# Side-chain replacements in a minibinder against L-rhamnose mutarotase

The target, L-rhamnose mutarotase: METPQTGYQVKTYNVPVKRYCQTLDLRDSPELIAEYRKRHSQAEVWPEILAGIHEVGILEMEIYILGTRLFMIVEAPVDFDWDTAMARLNTLPRQQEWEEYMSILQQAAPGMSSAEKWRPMERMFHLYNT

The starting binder: GLSREERIERVRPAVVANASMPIDEALAAIEEALPELRRIGEDHERVRFMIRLLEAFRPYLERQRAAQ

Computed backbone of the complex, before any changes:
Amino acid sequence: METPQTGYQVKTYNVPVKRYCQTLDLRDSPELIAEYRKRHSQAEVWPEILAGIHEVGILEMEIYILGTRLFMIVEAPVDFDWDTAMARLNTLPRQQEWEEYMSILQQAAPGMSSAEKWRPMERMFHLYNT
Amino acid sequence: GLSREERIERVRPAVVANASMPIDEALAAIEEALPELRRIGEDHERVRFMIRLLEAFRPYLERQRAAQ
């Protein structure tokens, strides 16, 4: 590898934290990929979306992209319940509107609802001792 | 009349056209929605957002139609 890799600083927390990792593909279109990047930029992301994510107790959300493939890491306290939090998030201001617009940019698996398009990933390896 | 917010909500279904619509219907809905959005006014943040989405989605749909 001749190009140095970028490392991203991570925040530390006063509480035990766990990770949820999910994947999703964007539609294979330069225009739609560019729009997705723009919609998640600091200048363009809706403040209501950020507020909702914080409200339900999410500590951090990062989305990585390679080609059309997205990889999302969500960090939350160990007592966080994903299903409860997502159900509550869906009731908060502008969240459903945002998801409807993002669905234009995202490739859904056949038969999936817009709410099911982010797919959980299994952790196949971890380094630390349990 | 209708408020700007009410006019926006009337157009929104066409904006969220997706793979569940036949491609020709989705393209027609986009062509009907864009003039109405411009008429409502691009000074409104939600209108600009929808216009940009439709303008990005249209070429994708056109390529999909050509590939059928």

All structures and binding effects here were predicted by computer, not measured experimentally.

## Step 1: Arg12 to Met, Arg46 to Leu

The binder's Arg12, in helix 1, lay against target Tyr101, while Arg46, in helix 3, paired with target Glu97 near Arg94. Predicted affinity fell. Both new side chains touched Tyr101 and Leu46 also reached target Trp46, but this packing apparently could not repay the lost salt bridge.

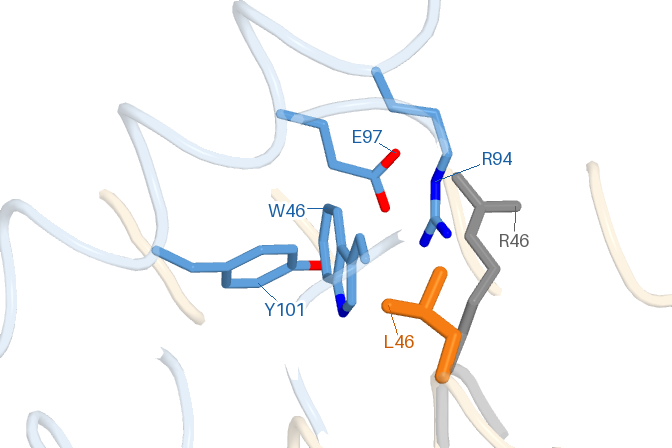
Arg46 to Leu near target Trp46, Arg94, Glu97 and Tyr101, with the old side chain gray, the new one orange and target residues blue. These views use one predicted model apiece and draw its polar contacts as dashes; the text follows the consensus of the predictions, so the two can differ.

## Step 2: Val15 to Ile, Val16 to Pro, Ala56 to Glu, Tyr60 to Asn

Val15 grazed target Tyr101 and Ile104, and Val16 met Glu100 and Tyr101. In helix 3, Ala56 touched target Glu31 and Tyr60 covered Arg27, Ser29 and Leu32. These replacements were expected to hurt badly, and no reliable binding arrangement emerged. Proline within a helix, neighboring acids and a lost ring were all plausible causes.

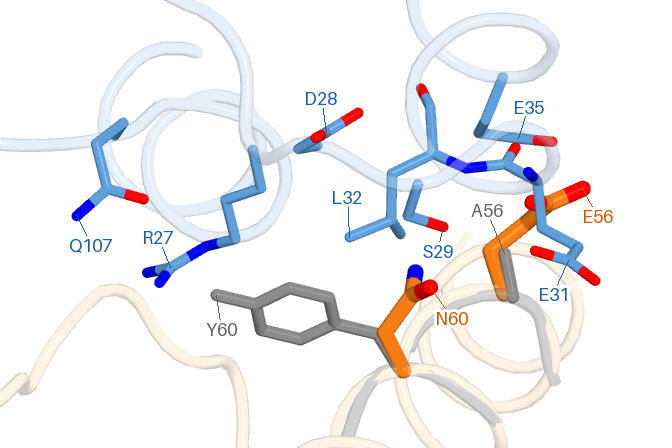
Tyr60 to Asn and Ala56 to Glu, overlaid on the parent's pose, near target Arg27, Ser29, Glu31 and Leu32.

## Step 3: Leu53 to Ile, Ala56 to Tyr

Leu53 nestled among target Glu35, Tyr101, Ile104 and Leu105, a helical turn from Ala56. The pair was predicted to diminish binding. Tyr56 added target Glu35 to its contacts, as did binder Arg52, but Ile53 lost Tyr101 and Leu105, perhaps because its branching fitted this hydrophobic patch poorly.

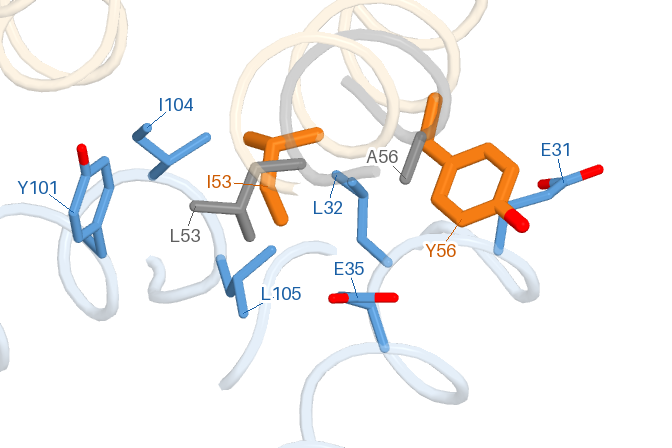
Leu53 to Ile and Ala56 to Tyr beside target Glu31, Glu35, Tyr101 and Leu105.

## Step 4: Val15 to Leu, Tyr60 to Gln

Val15 sat at the interface's margin, whereas Tyr60 lay across target Arg27, Ser29 and Leu32. Predicted affinity fell sharply, and the binder's placement became uncertain. As in step 2, an amide may have been a poor substitute for the ring, though position 15 changed both times.

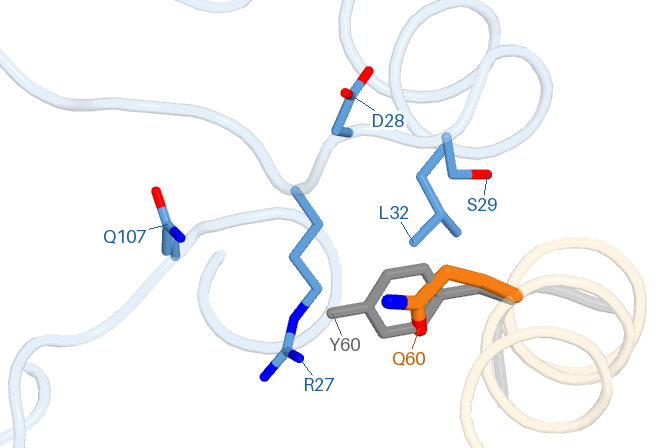
Tyr60 to Gln near target Arg27, Ser29 and Leu32.

## Step 5: Val16 to Ile, Ala28 to Pro

Val16 rested on target Glu100 and Tyr101; Ala28, in helix 2, had no lasting target contact. This pair was expected to help, and the variant became the parent. Ile16 kept the same partners, Pro28 made none, and binder Pro59 now touched target Glu31. Isoleucine's extra carbon may have improved packing, though proline could have contributed indirectly.

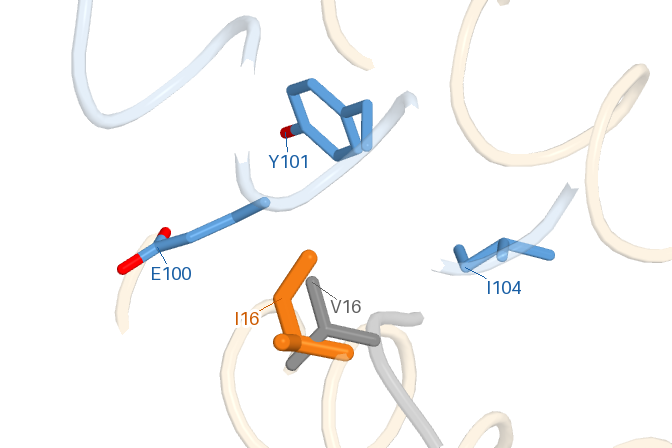
Val16 to Ile beside target Glu100, Tyr101 and Ile104.

## Step 6: Ile16 to Gly, Leu53 to Lys

Ile16 and Leu53 both leaned on target Tyr101, from different helices. Replacing them was predicted to diminish binding severely, with no dependable model of the complex. Glycine probably removed useful packing, while lysine brought charge to a hydrophobic patch.

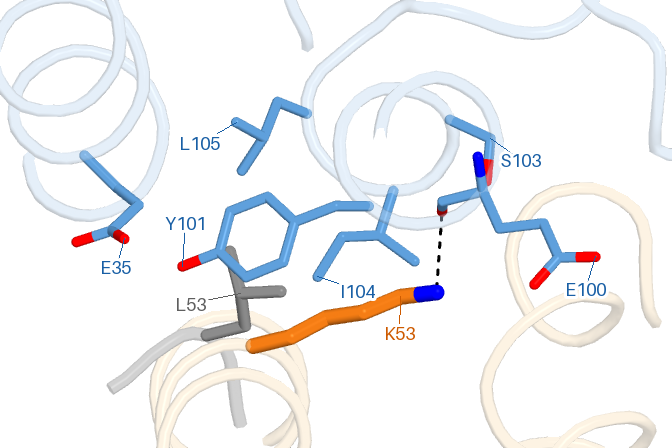
Leu53 to Lys near target Tyr101, Ile104 and Leu105.

## Step 7: Ala19 to Gln, Phe49 to Val, Arg52 to Gly, Ala56 to Glu

Ala19, in helix 1, touched target Ile104. In helix 3, Phe49 met target Arg39, Trp46 and Tyr101, Arg52 lay near Lys38 and Arg39, and Ala56 faced Glu31. Predicted affinity fell steeply, leaving the binder without a clear position. Glycine may have loosened the helix and Glu56 may have repelled Glu31, but neither was tested alone.

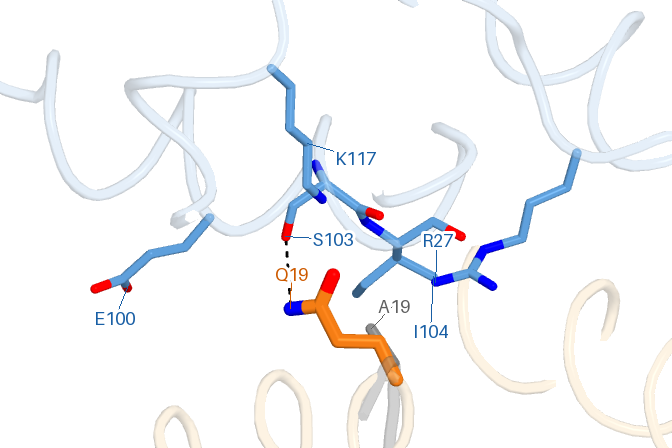
Ala19 to Gln near target Arg27, Ser103 and Ile104.

## Step 8: Glu45 to Pro, Phe49 to Ser

Glu45, in helix 3, formed a salt bridge with target Arg94, and Phe49 spanned Arg39, Trp46 and Tyr101. Predicted affinity was essentially unchanged, and the parent was kept. Pro45 lost the bridge, and binder Arg12 and Met50 left Tyr101. Ser49 still touched Tyr101 and gained a backbone hydrogen bond to it, possibly offsetting those losses.

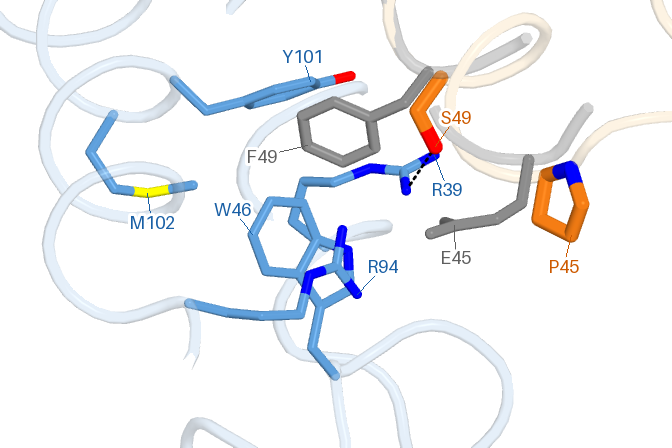
Phe49 to Ser and Glu45 to Pro near target Arg39, Trp46, Arg94 and Tyr101.

## Step 9: Ala19 to Asp, Phe49 to Met

Ala19 rested on target Ile104, and Phe49 on Arg39, Trp46 and Tyr101. These replacements were expected to hurt. Met49 retained those partners, while Asp19 turned to a salt bridge with target Arg27. Both Asp19 and binder Leu53 lacked contact with Ile104, which may have outweighed the new bridge.

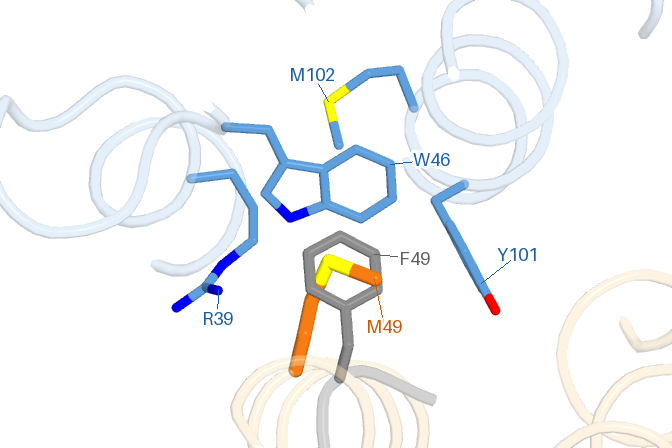
Phe49 to Met among target Arg39, Trp46 and Tyr101.

## Step 10: Ala19 to Lys, Ser20 to Asp

Ala19 touched target Ile104, while neighboring Ser20 had no regular partner. The pair was predicted to boost binding and was carried forward. Lys19 lay along target Ser103 and Ile104, although binder Leu53 lost Ile104 and Asp20 remained unengaged. Lysine's long hydrocarbon stem may have supplied useful packing, but its share could not be isolated.

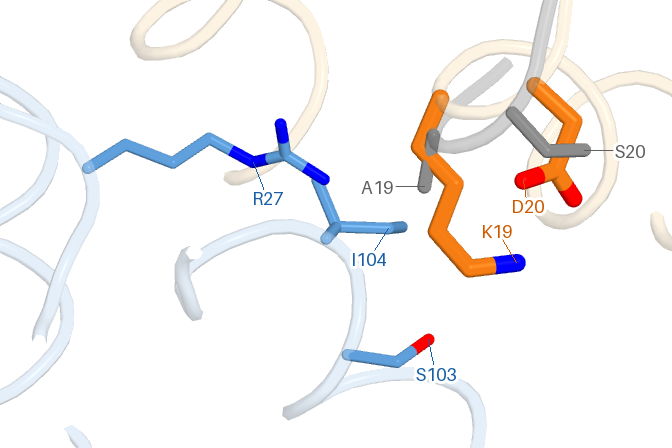
Ala19 to Lys and Ser20 to Asp near target Arg27, Ser103 and Ile104.

## Step 11: Lys19 to Glu, Pro59 to Val

Lys19 contacted target Ser103 and Ile104, and Pro59, in helix 3, met Glu31. Predicted affinity fell markedly. Val59 kept Glu31, but Glu19 swung toward target Ser114 and Lys117, forming a hydrogen bond and a salt bridge. As in step 9, an acid here seemed to trade packing for less useful polar contacts.

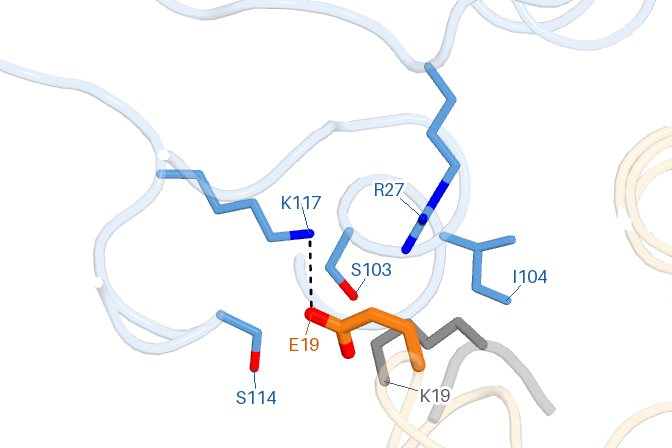
Lys19 to Glu near target Ser103, Ile104, Ser114 and Lys117.

## Step 12: Phe49 to Tyr, Glu55 to Arg

Phe49 lay against target Arg39, Trp46 and Tyr101; Glu55, also in helix 3, had no steady partner. The combination was expected to hurt greatly. Tyr49 preserved those contacts, Arg55 made none, and binder Arg12 slipped off Tyr101. So little change did not explain so large a drop.

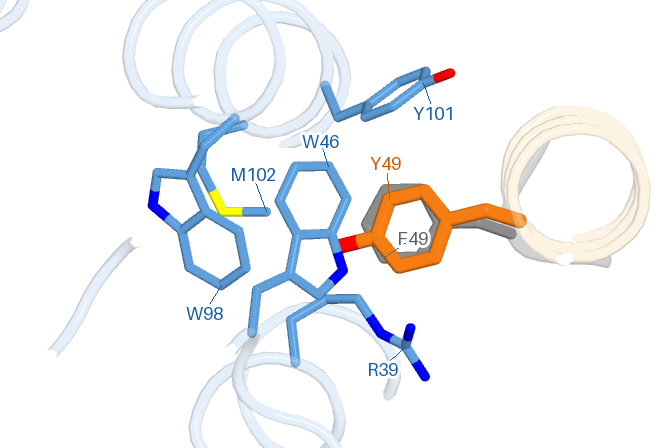
Phe49 to Tyr among target Arg39, Trp46 and Tyr101.

## Step 13: Ile16 to His, Arg46 to Tyr

Ile16 touched target Glu100 and Tyr101, and Arg46 paired with Glu97. Predicted affinity fell far below the parent's. His16 hydrogen-bonded to Glu100 and reached target Ile104 but left Tyr101. Tyr46 met Tyr101 instead of Glu97, suggesting, as in step 1, that the salt bridge mattered.

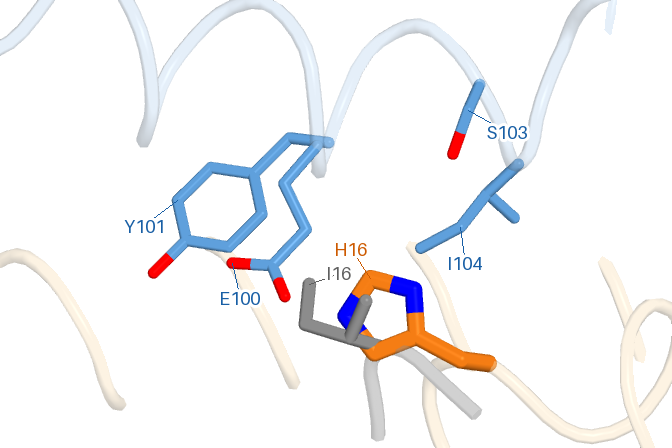
Ile16 to His beside target Glu100, Tyr101 and Ile104.

## Step 14: Asn18 to Thr, Phe49 to Tyr, Glu55 to Arg, Pro59 to Val

Asn18, in helix 1, and Glu55 had no consistent target contacts. Phe49 met target Arg39, Trp46 and Tyr101, and Pro59 touched Glu31. Predicted affinity rose, making this the parent.

Thr18 and Arg55 stayed unengaged, Tyr49 lost Trp46, and Val59 kept Glu31. Binder Arg52 gained salt bridges to target Glu35 and Glu44, while binder Arg63 lost its hydrogen bond to Ser29. Only Thr18 and Val59 distinguished this variant from step 12, so one or both reversed that result. Removing proline may have relaxed helix 3, although Val59 had not sufficed in step 11.

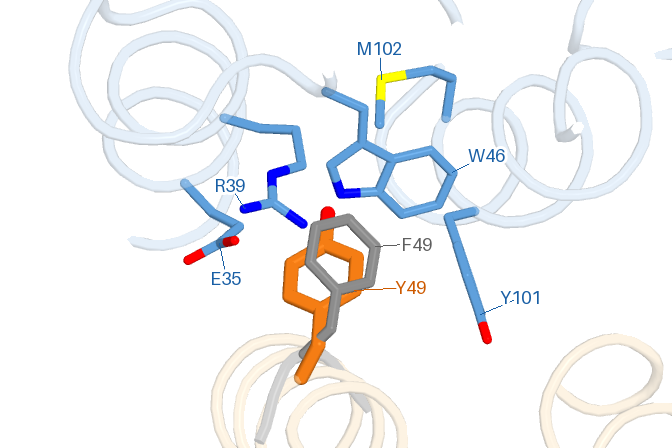
Phe49 to Tyr near target Glu35, Arg39, Trp46 and Tyr101.

## Step 15: Ala56 to Lys, Arg63 to Ile

Ala56 brushed target Glu31 and Leu32, and Arg63, late in helix 3, paired with Glu31. The replacements were predicted to diminish binding greatly. Lys56 bridged to target Glu35, but Ile63 found no partner and binder Arg52 lost target Glu44. The new charge pair apparently could not replace those broken.

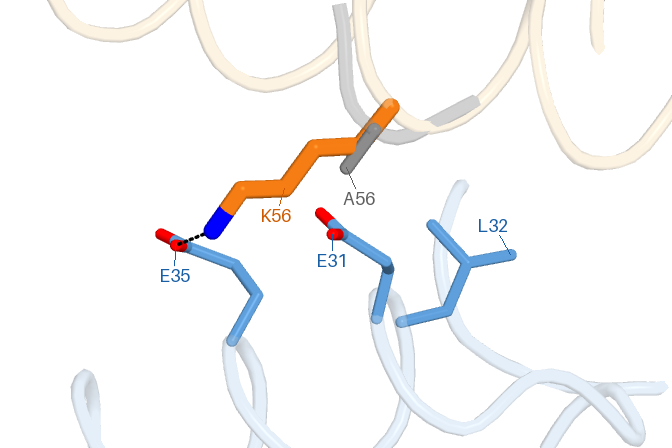
Ala56 to Lys near target Glu31, Leu32 and Glu35.

## Step 16: Ile16 to Leu, Glu45 to Leu, Tyr49 to Arg, Val59 to Ile

Ile16 met target Glu100 and Tyr101, Glu45 grazed Arg39, Tyr49 covered Arg39 and Tyr101, and Val59 touched Glu31. This set was expected to hurt substantially. Ile59 kept its partner, Leu45 had none, and Leu16 lost Tyr101. Arg49 sat near target Arg39 and Arg94, where repulsion was likely.

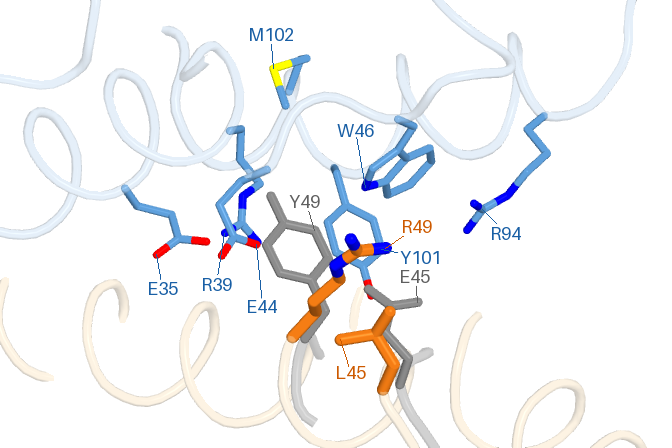
Tyr49 to Arg and Glu45 to Leu near target Arg39, Arg94 and Tyr101.

## The final design and what the predictions favored

The step 14 design was best overall, with a confidently modelled interface and far higher predicted affinity than the start. It carried Ile16, Thr18, Lys19, Asp20, Pro28, Tyr49, Arg55 and Val59.

Its sequence: GLSREERIERVRPAVIATKDMPIDEALPAIEEALPELRRIGEDHERVRYMIRLLRAFRVYLERQRAAQ

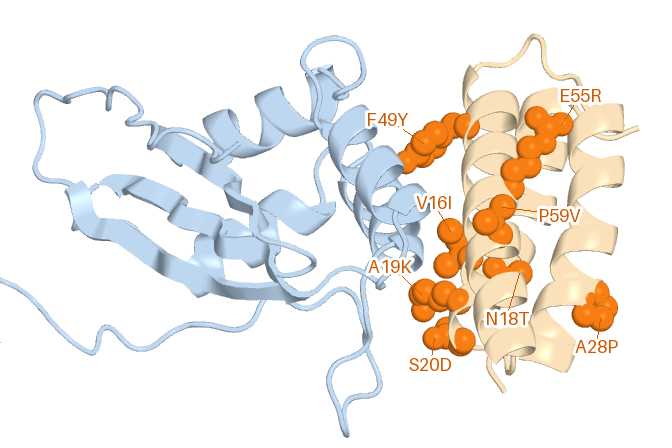
The final complex, with the target pale blue, the binder pale orange and side chains differing from the start as orange spheres.

The predictions favored hydrophobic packing around target Tyr101, Ile104 and Leu105, supplied by binder Ile16, Met50, Leu53, Phe57 and the stem of Lys19. They also favored Tyr60 over target Arg27, Ser29 and Leu32. Around this core, binder arginines met target acids: Arg12 with Glu100, Arg46 with Glu97, Arg52 with Glu35 and Glu44, and Arg63 with Glu31. Position 49 accommodated uncharged side chains from serine to tyrosine, depending on accompanying replacements.

The changes to avoid, judged only in combination, were acids at binder position 19, arginine at 49, anything bulkier than alanine at 56, and loss of Arg46, Leu53, Tyr60 or Arg63.